Side-chain substitutions in a minibinder against a polymerase nucleotidyl transferase domain-containing protein

The site on this polymerase nucleotidyl transferase domain-containing protein mixes nonpolar side chains with charged and polar ones, spread over helices, strands and loops. The chemical problem is to cover the oily groups without stranding any charge or hydrogen-bonding group that loses its water. All structures and binding outcomes here are computational predictions, and none has been checked by experiment.

Target sequence: MLRPTNKEKLLNVFFHDPIADGTGYRLRELSRIVGVAPTSIKIYLKELITEGLVVVKEERATKYPLYAANIENNDFTLRKKIHTLLSIHESGLMDYISEECMPNAVVLFGSTSLGEDTKQSDIDLFVMSEETNLNLKNYENKLGRKIHVFFSGNFGKLSKELKNNIANGIVLKGYLKIF

Starting design, a 72-residue minibinder: MRIRPQFTAEDVALLLELYFRYREDDDDDDDDDESDVDDDSDYEKRFYKLILILIQNVIHQKKIKKEEKKES

Structure prediction before any mutation:
Amino acid sequence: MLRPTNKEKLLNVFFHDPIADGTGYRLRELSRIVGVAPTSIKIYLKELITEGLVVVKEERATKYPLYAANIENNDFTLRKKIHTLLSIHESGLMDYISEECMPNAVVLFGSTSLGEDTKQSDIDLFVMSEETNLNLKNYENKLGRKIHVFFSGNFGKLSKELKNNIANGIVLKGYLKIF
Amino acid sequence: MRIRPQFTAEDVALLLELYFRYREDDDDDDDDDESDVDDDSDYEKRFYKLILILIQNVIHQKKIKKEEKKES
Repeated sequence: MLRPTNKEKLLNVFFHDPIADGTGYRLRELSRIVGVAPTSIKIYLKELITEGLVVVKEERATKYPLYAANIENNDFTLRKKIHTLLSIHESGLMDYISEECMPNAVVLFGSTSLGEDTKQSDIDLFVMSEETNLNLKNYENKLGRKIHVFFSGNFGKLSKELKNNIANGIVLKGYLKIF
Repeated sequence: MRIRPQFTAEDVALLLELYFRYREDDDDDDDDDESDVDDDSDYEKRFYKLILILIQNVIHQKKIKKEEKKES
């Protein structure tokens, strides 16, 4: 199984918590999270900034640089969504849901499907089956997010707003018949 | 119902181009690592599944949009 490079580990920090409490990360903070020397982190940050994935600003009081995700860049958002799909697949969550529920479809929706999720966001899943008691704790630990599952065997009977959110989601497994 | 594409065909094409370009650069690395564990097979399976998911969703969104027009 492929393991992420140190640059990828750094980018994953920004995928998981793009805003860092609304202020951004300091260099030494990123060094500690990734477990890599600050000089190497600085090199990776320079590359990510050049690629348009990370932005830098200055903390008012200390003048130290702060680094945050460039959430306005569609390339960042696309890469974040891809990371989410791979993480969900590699966690074994889809195989678990398939075995337990035998669903017609599983759809990721909500902020996570849009790449707009933050550290506090849930992973919202629509599971097209009868309601089933799932033990999601292991997968929540692996993914670093709570998982919220909506069950229905009948897409057409859902509220208009829920139907729209699910229809604009990402089909992870199966086929979502809408009409 | 308002349908917004999650992935465009252009996004999928760009990801495919980046993937194949990245593979060619790694092939030029010239490191004869004799690791008998074939992690490249696992990487290819992960990428293949990702591409299928993206393509499925592009097709799905186009189908939904077509059916929405019929109802309007």

The starting design cannot be placed reliably on the target. Substitutions always refer to the binder.

(1) I3V in the N-terminal loop and L54M in helix 2 leave predicted binding essentially unchanged. Val3 only grazes target Asn168, and Met54 only grazes target Leu78. Both substitutions exchange one nonpolar side chain for another and appear to add little contact. The starting design is retained.

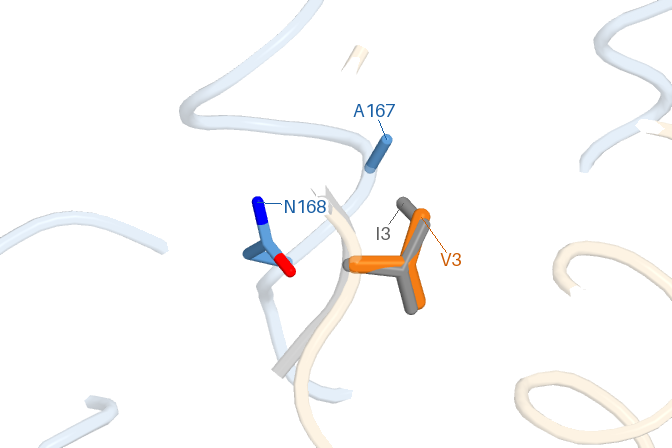
I3V near target Ala167 and Asn168, with the old side chain in gray, the new one in orange and target residues in blue. The close-ups each come from a single predicted structure, whose polar contacts are dashed; the text goes by what most predictions agree on, which may be fewer bonds.

(2) Q6S in the loop, with K63E and E71R in helix 2, is predicted to be damaging. Neither this variant nor the starting design has a dependable binding geometry, so contacts cannot explain the difference. The substitutions are discarded.

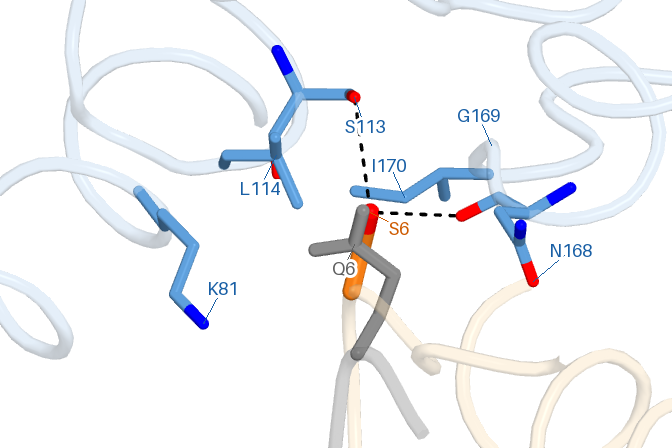
Q6S with target Lys81, Ser113 and Ile170.

(3) Q6N in the loop, with L50V, L54M and Q56F in helix 2, gives stronger predicted binding. A defined interface now appears. Asn6 hydrogen-bonds to target Lys81 through both backbone and side chain, and lies against Ile170. Val50 meets target Leu85 and Leu86, Met54 meets Ile82, and Phe56 covers Val171 and Tyr175. A short polar anchor combined with nonpolar packing plausibly suits this mixed surface, although no single substitution can be credited. This becomes the best design so far.

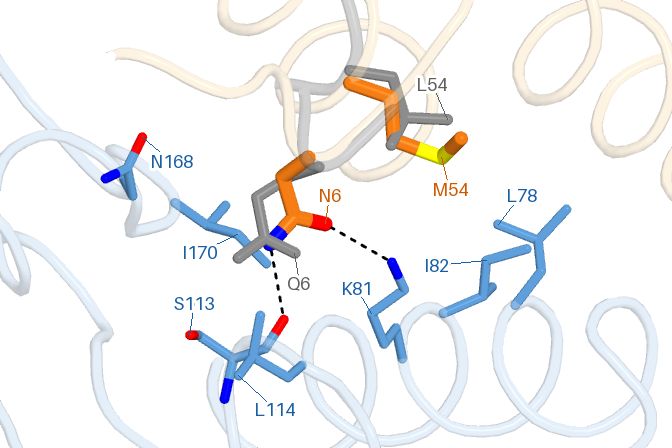
Q6N and L54M with target Leu78, Lys81, Ile82 and Ile170.

(4) R46L, in helix 2, is predicted to be advantageous. Arg46 formed a salt bridge with target Glu90 and a hydrogen bond to the backbone of target Met1, while resting against Leu2. Leu46 gives up those polar bonds, stays against Leu2 and Glu90, and adds His89. Compact nonpolar packing therefore seems more valuable here than an ion pair made by a long, flexible side chain. The substitution is carried forward.

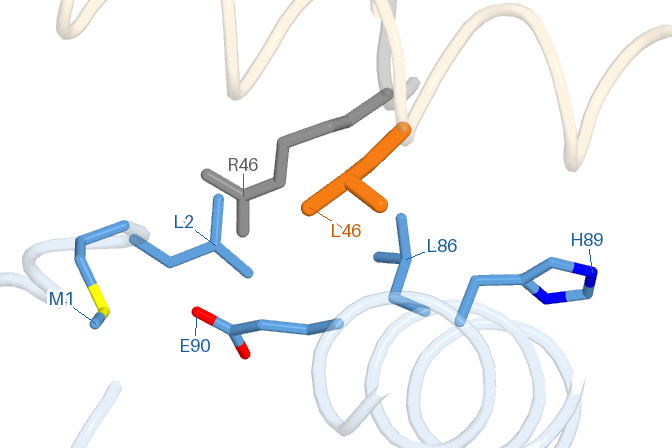
R46L with target Leu2, His89 and Glu90.

(5) With M1V in the loop, D28N in helix 1 and E67F in helix 2, predicted binding is weaker. Binder Met1 lay against target Lys163, Asn164 and Ile178, whereas the shorter valine only brushes Asn164 and Ala167. Position 28 makes no lasting contact in either form, and Phe67 meets target Phe179 as glutamate did. Binder Ile3 gains target Ala167, but the salt bridge from Asp39 to target Arg3 and the contact from Glu71 to target Phe179 disappear. Lost reach at position 1 may contribute. The variant is dropped.

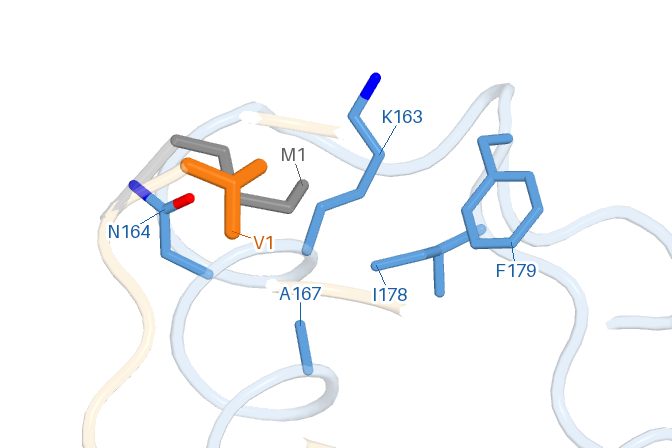
M1V with target Lys163, Asn164, Ala167 and Ile178.

(6) L14V in helix 1 and E71R in helix 2 together strengthen predicted binding. Each position keeps its partner, target Leu78 for Val14 and target Phe179 for Arg71. Binder Gln61 moves its hydrogen bond from the backbone of target Ala167 to that of Gly169. Arginine can interact favorably with an aromatic ring, but such similar contacts do not clearly explain the gain. Both substitutions enter the best design so far.

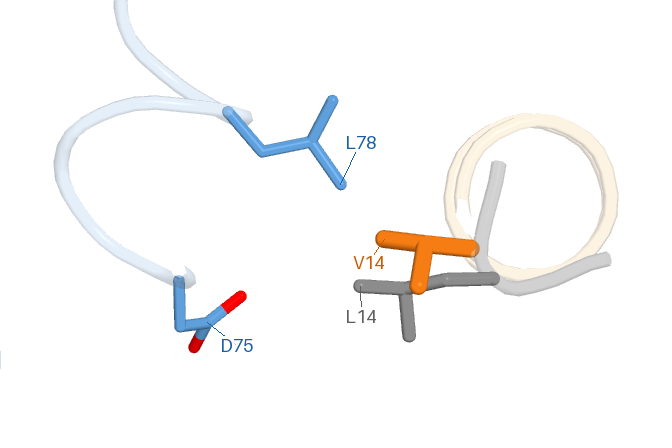
L14V with target Asp75 and Leu78.

(7) L18I in helix 1, D31L in the connecting loop and D39E in helix 2 are jointly predicted to be advantageous. Leu18 only skimmed target Arg79 and Ile82, while Ile18 sits firmly against Ile82. Binder Val14 also gains Arg79 and Ile82, and binder Glu17 forms a salt bridge with Arg79. Position 31 stays clear of the target, and Glu39 loses the aspartate's salt bridge to target Arg3, merely brushing target Met1. Closer seating of helix 1 may outweigh that loss. All three are kept.

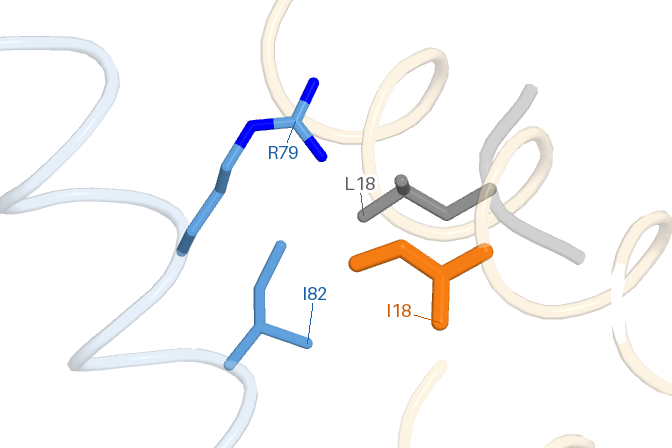
L18I with target Arg79 and Ile82.

(8) D25H, in helix 1, is predicted to be tolerated, with no clear gain. The histidine ring rests on target Thr5, which aspartate scarcely reached, and binder Tyr22 gains packing with target Glu8. These additions appear too peripheral to matter, and Asp25 stays.

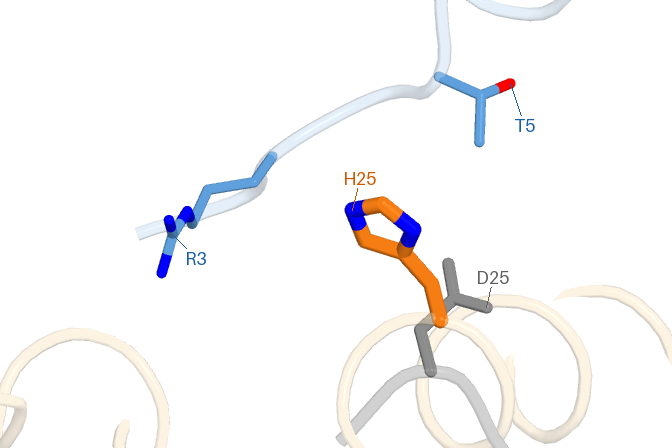
D25H with target Arg3 and Thr5.

(9) Predicted binding is much weaker with D11N and L15I in helix 1 plus L46K and N57D in helix 2. The variant no longer has a reliable placement. Previously, Asp11 lay against target Leu78, Leu15 against Ile82, and Leu46 against Leu2, Leu86, His89 and Glu90. Asn57 contacted target Ile170 and Val171 and hydrogen-bonded to the Val171 backbone. Aspartate lacks asparagine's side-chain hydrogen-bond donor, and lysine brings charge beside the target's leucines. Either could be costly, but the effects are not separated. None of these substitutions is kept.

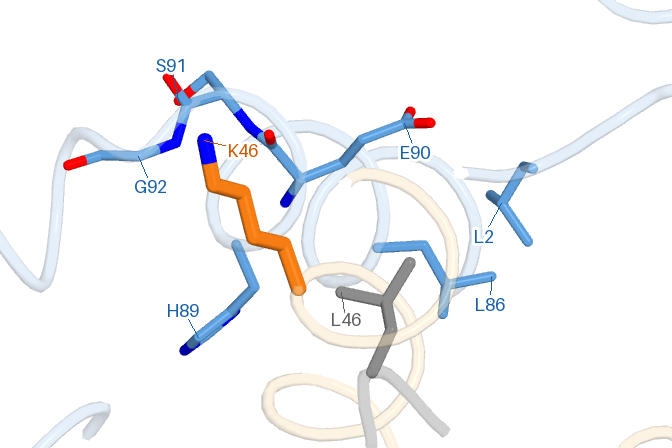
L46K, with the variant laid onto the earlier design's pose, beside target Leu2, Leu86, His89 and Glu90.

(10) I64L, in helix 2, makes little difference to predicted binding. Leucine contacts target Ile178 and Phe179 just as isoleucine does, although binder Glu68 loses its contact with Phe179. This patch seems to accept either branching pattern in an aliphatic side chain of this size. Ile64 is retained.

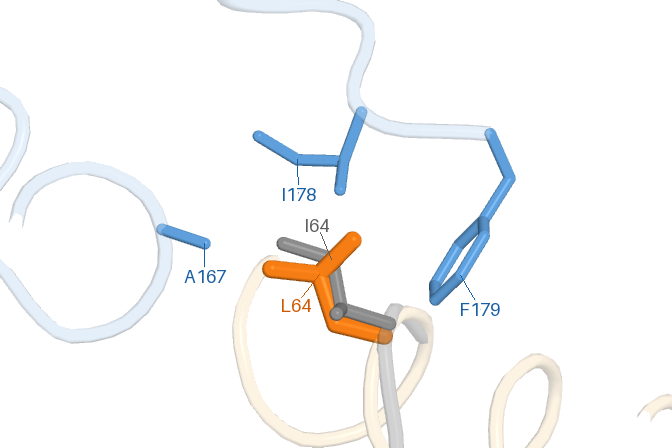
I64L with target Ala167, Ile178 and Phe179.

(11) D26I, in helix 1, is predicted to be neutral. Neither side chain makes a persistent contact with the target, so the added nonpolar surface has no partner there. A new contact between binder Tyr22 and target Pro4 brings no evident benefit, and the substitution is not adopted.

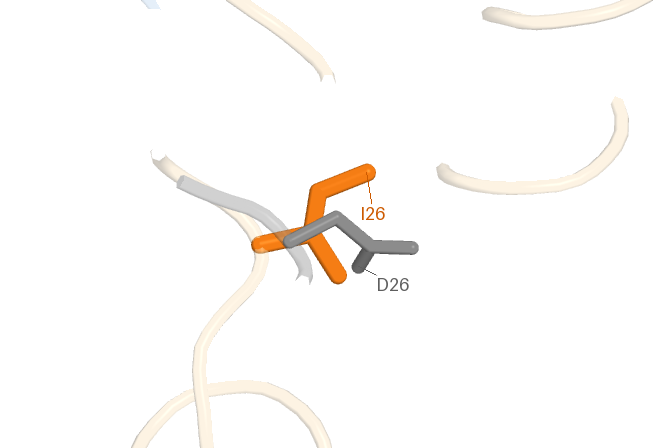
D26I, with no target residue close enough to be drawn.

(12) N6I and F7Y in the loop, D11N in helix 1 and D40N in helix 2 are predicted to be severely damaging. Ile6 only grazes target Lys81 and Ile170, losing the hydrogen bonds that Asn6 made to Lys81 and the Ser113 backbone. Phe7 nestled among target Leu78, Lys81, Leu85 and Ile170, but Tyr7 holds no stable contact, perhaps because its hydroxyl fits poorly there. Asn11 still meets target Leu78, and position 40 remains away from the interface. Binder Gln61 gains a hydrogen bond to the backbone of target Ala167, while binder Met1 loses target Lys163, Ala167 and Ile178. Loosening of the loop is the likeliest explanation, and the variant is rejected.

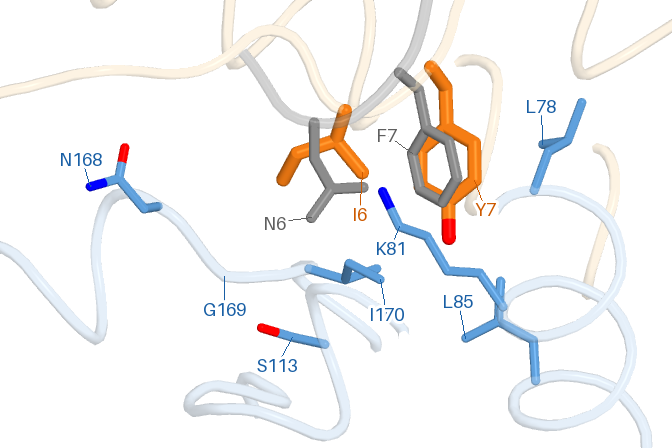
N6I and F7Y with target Leu78, Lys81, Leu85, Ser113 and Ile170.

(13) Combining I18A in helix 1 with D36Q and H60R in helix 2 weakens predicted binding. Ala18 no longer reaches target Ile82. Binder Val14 also loses Arg79 and Ile82, and the salt bridge from Glu17 to target Arg79 breaks. There are gains elsewhere: Arg60 hydrogen-bonds to the backbone of target Ala167 and lies against Val171, which histidine only skimmed. Gln36 newly brushes target Arg3, Glu39 forms a salt bridge with it, and Tyr43 meets target Leu2. These apparently fail to compensate for the loosened helix 1. The best design so far stands.

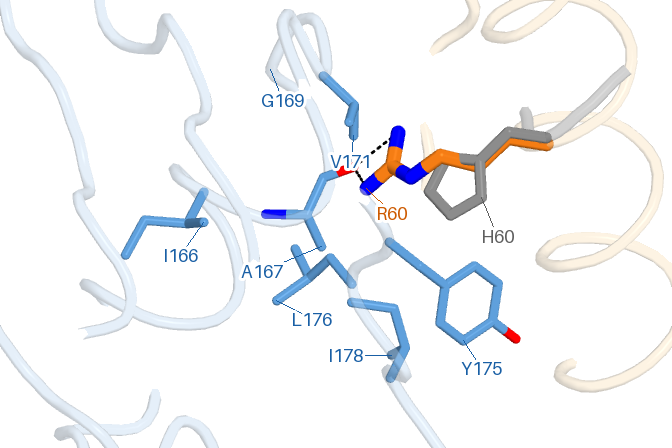
H60R with target Ala167, Val171, Tyr175 and Leu176.

(14) E68V, in helix 2, is predicted to be tolerated without improving the design. Valine contacts target Phe179 as glutamate did, suggesting that the charge matters little. Binder Asn6 trades its hydrogen bond to the backbone of target Ser113 for one to that of Asn168, while Arg21 gains target Thr5 and His60 gains target Leu176. Glu68 is kept.

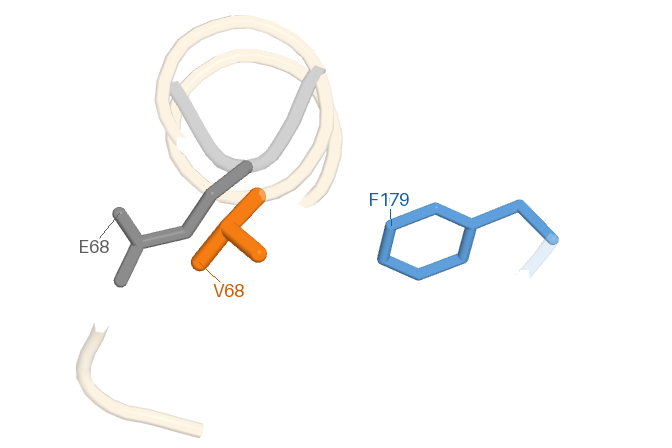
E68V with target Phe179.

(15) M1L in the loop and D25H in helix 1 leave predicted binding about level. Leu1 keeps target Lys163 and Asn164 and exchanges Ala167 and Ile178 for Phe179. His25 again rests on target Thr5, while the salt bridge from binder Arg21 to target Glu8 is lost. Leucine seems to preserve the reach that valine lacked in variant 5. Neither substitution is carried forward.

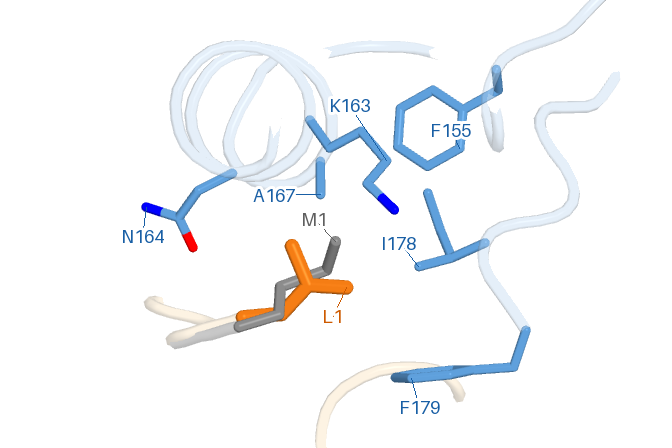
M1L with target Lys163, Asn164, Ala167, Ile178 and Phe179.

(16) L46K, N57E and R71Y, all in helix 2, make predicted binding far weaker. The binder cannot be placed with confidence, so there is no clear replacement for the packing of Leu46, the bond from Asn57 to the backbone of target Val171, or the contact of Arg71 with target Phe179. As in variant 9, lysine at 46 accompanies an acidic residue at 57. Arg46 permitted a defined interface in variant 3, so positive charge at 46 may not suffice to explain the collapse, which casts suspicion on position 57. The variant is discarded.

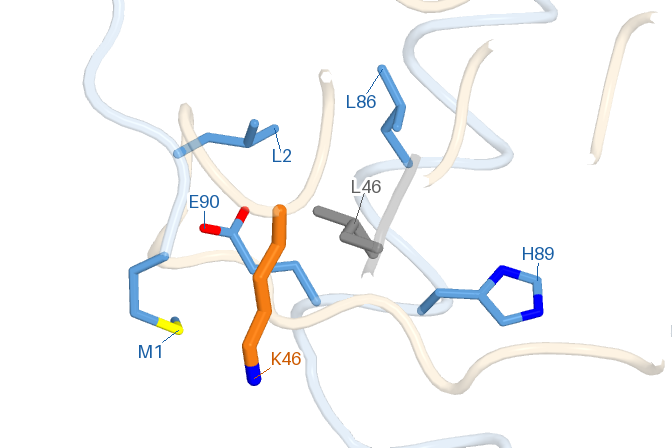
L46K, with the variant superimposed on the earlier design's pose, near target Met1, Leu2, His89 and Glu90.

(17) R2K and N6F in the loop, with F56W and I64H in helix 2, are predicted to be strongly damaging. No trustworthy binding geometry remains. Arg2 bonded to target Asn164 and Asn168 through its backbone, which lysine could in principle also do. Phe6, however, cannot supply asparagine's side-chain hydrogen bonds. Trp56 adds bulk where phenylalanine met target Val171 and Tyr175, and His64 adds polarity where isoleucine met target Ile178 and Phe179. Several causes are therefore plausible, and the variant is not adopted.

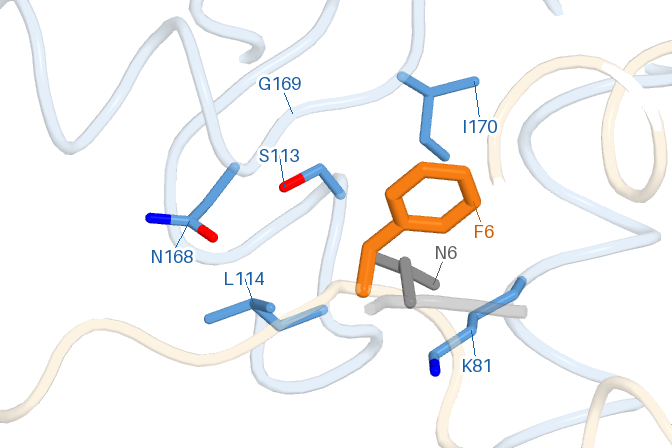
N6F with target Lys81, Ser113, Asn168 and Ile170.

The best design overall is variant 7, which carries Q6N, L14V, L18I, D31L, D39E, R46L, L50V, L54M, Q56F and E71R. Its interface is modelled with confidence, and its predicted binding is far stronger than that of the starting design.

Final sequence: MRIRPNFTAEDVAVLLEIYFRYREDDDDDDLDDESDVDEDSDYEKLFYKVILIMIFNVIHQKKIKKEEKKRS

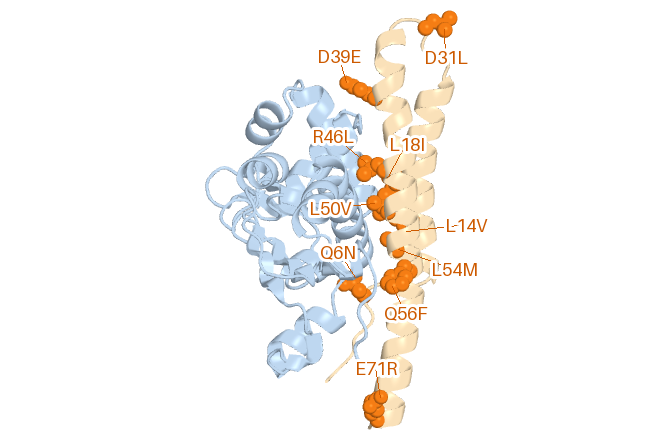
The final complex, with the target in pale blue, the binder in pale orange and side chains that differ from the start as orange spheres.

The predictions favor a binder that covers this target's nonpolar patches and secures them with well-placed hydrogen bonds. In the binder's loop, they favor methionine or leucine at position 1, backbone bonds from positions 2 and 4 to target Asn168, asparagine at 6 for target Lys81, and phenylalanine at 7 between target Leu78, Leu85 and Ile170. In helix 1, they favor aliphatic side chains at 14, 15 and 18 around target Ile82, with Glu17 paired to target Arg79.

In helix 2, leucine over arginine at 46 is the only gain traced to a single substitution. Binder Phe47, Val50 and Ile53 extend the packing across target Leu85, Leu86, His89 and Leu172. Phe56 covers target Val171 and Tyr175, the neutral amide of Asn57 suits the Val171 backbone, and isoleucine or leucine at 64 fits target Ile178 and Phe179.

The predictions argue against short side chains at 1 and 18, nonpolar ones at 6, tyrosine at 7, and lysine at 46 combined with an acid at 57, although each warning comes from variants with several substitutions. The substitutions tried at 25, 26 and 68 offer no predicted advantage.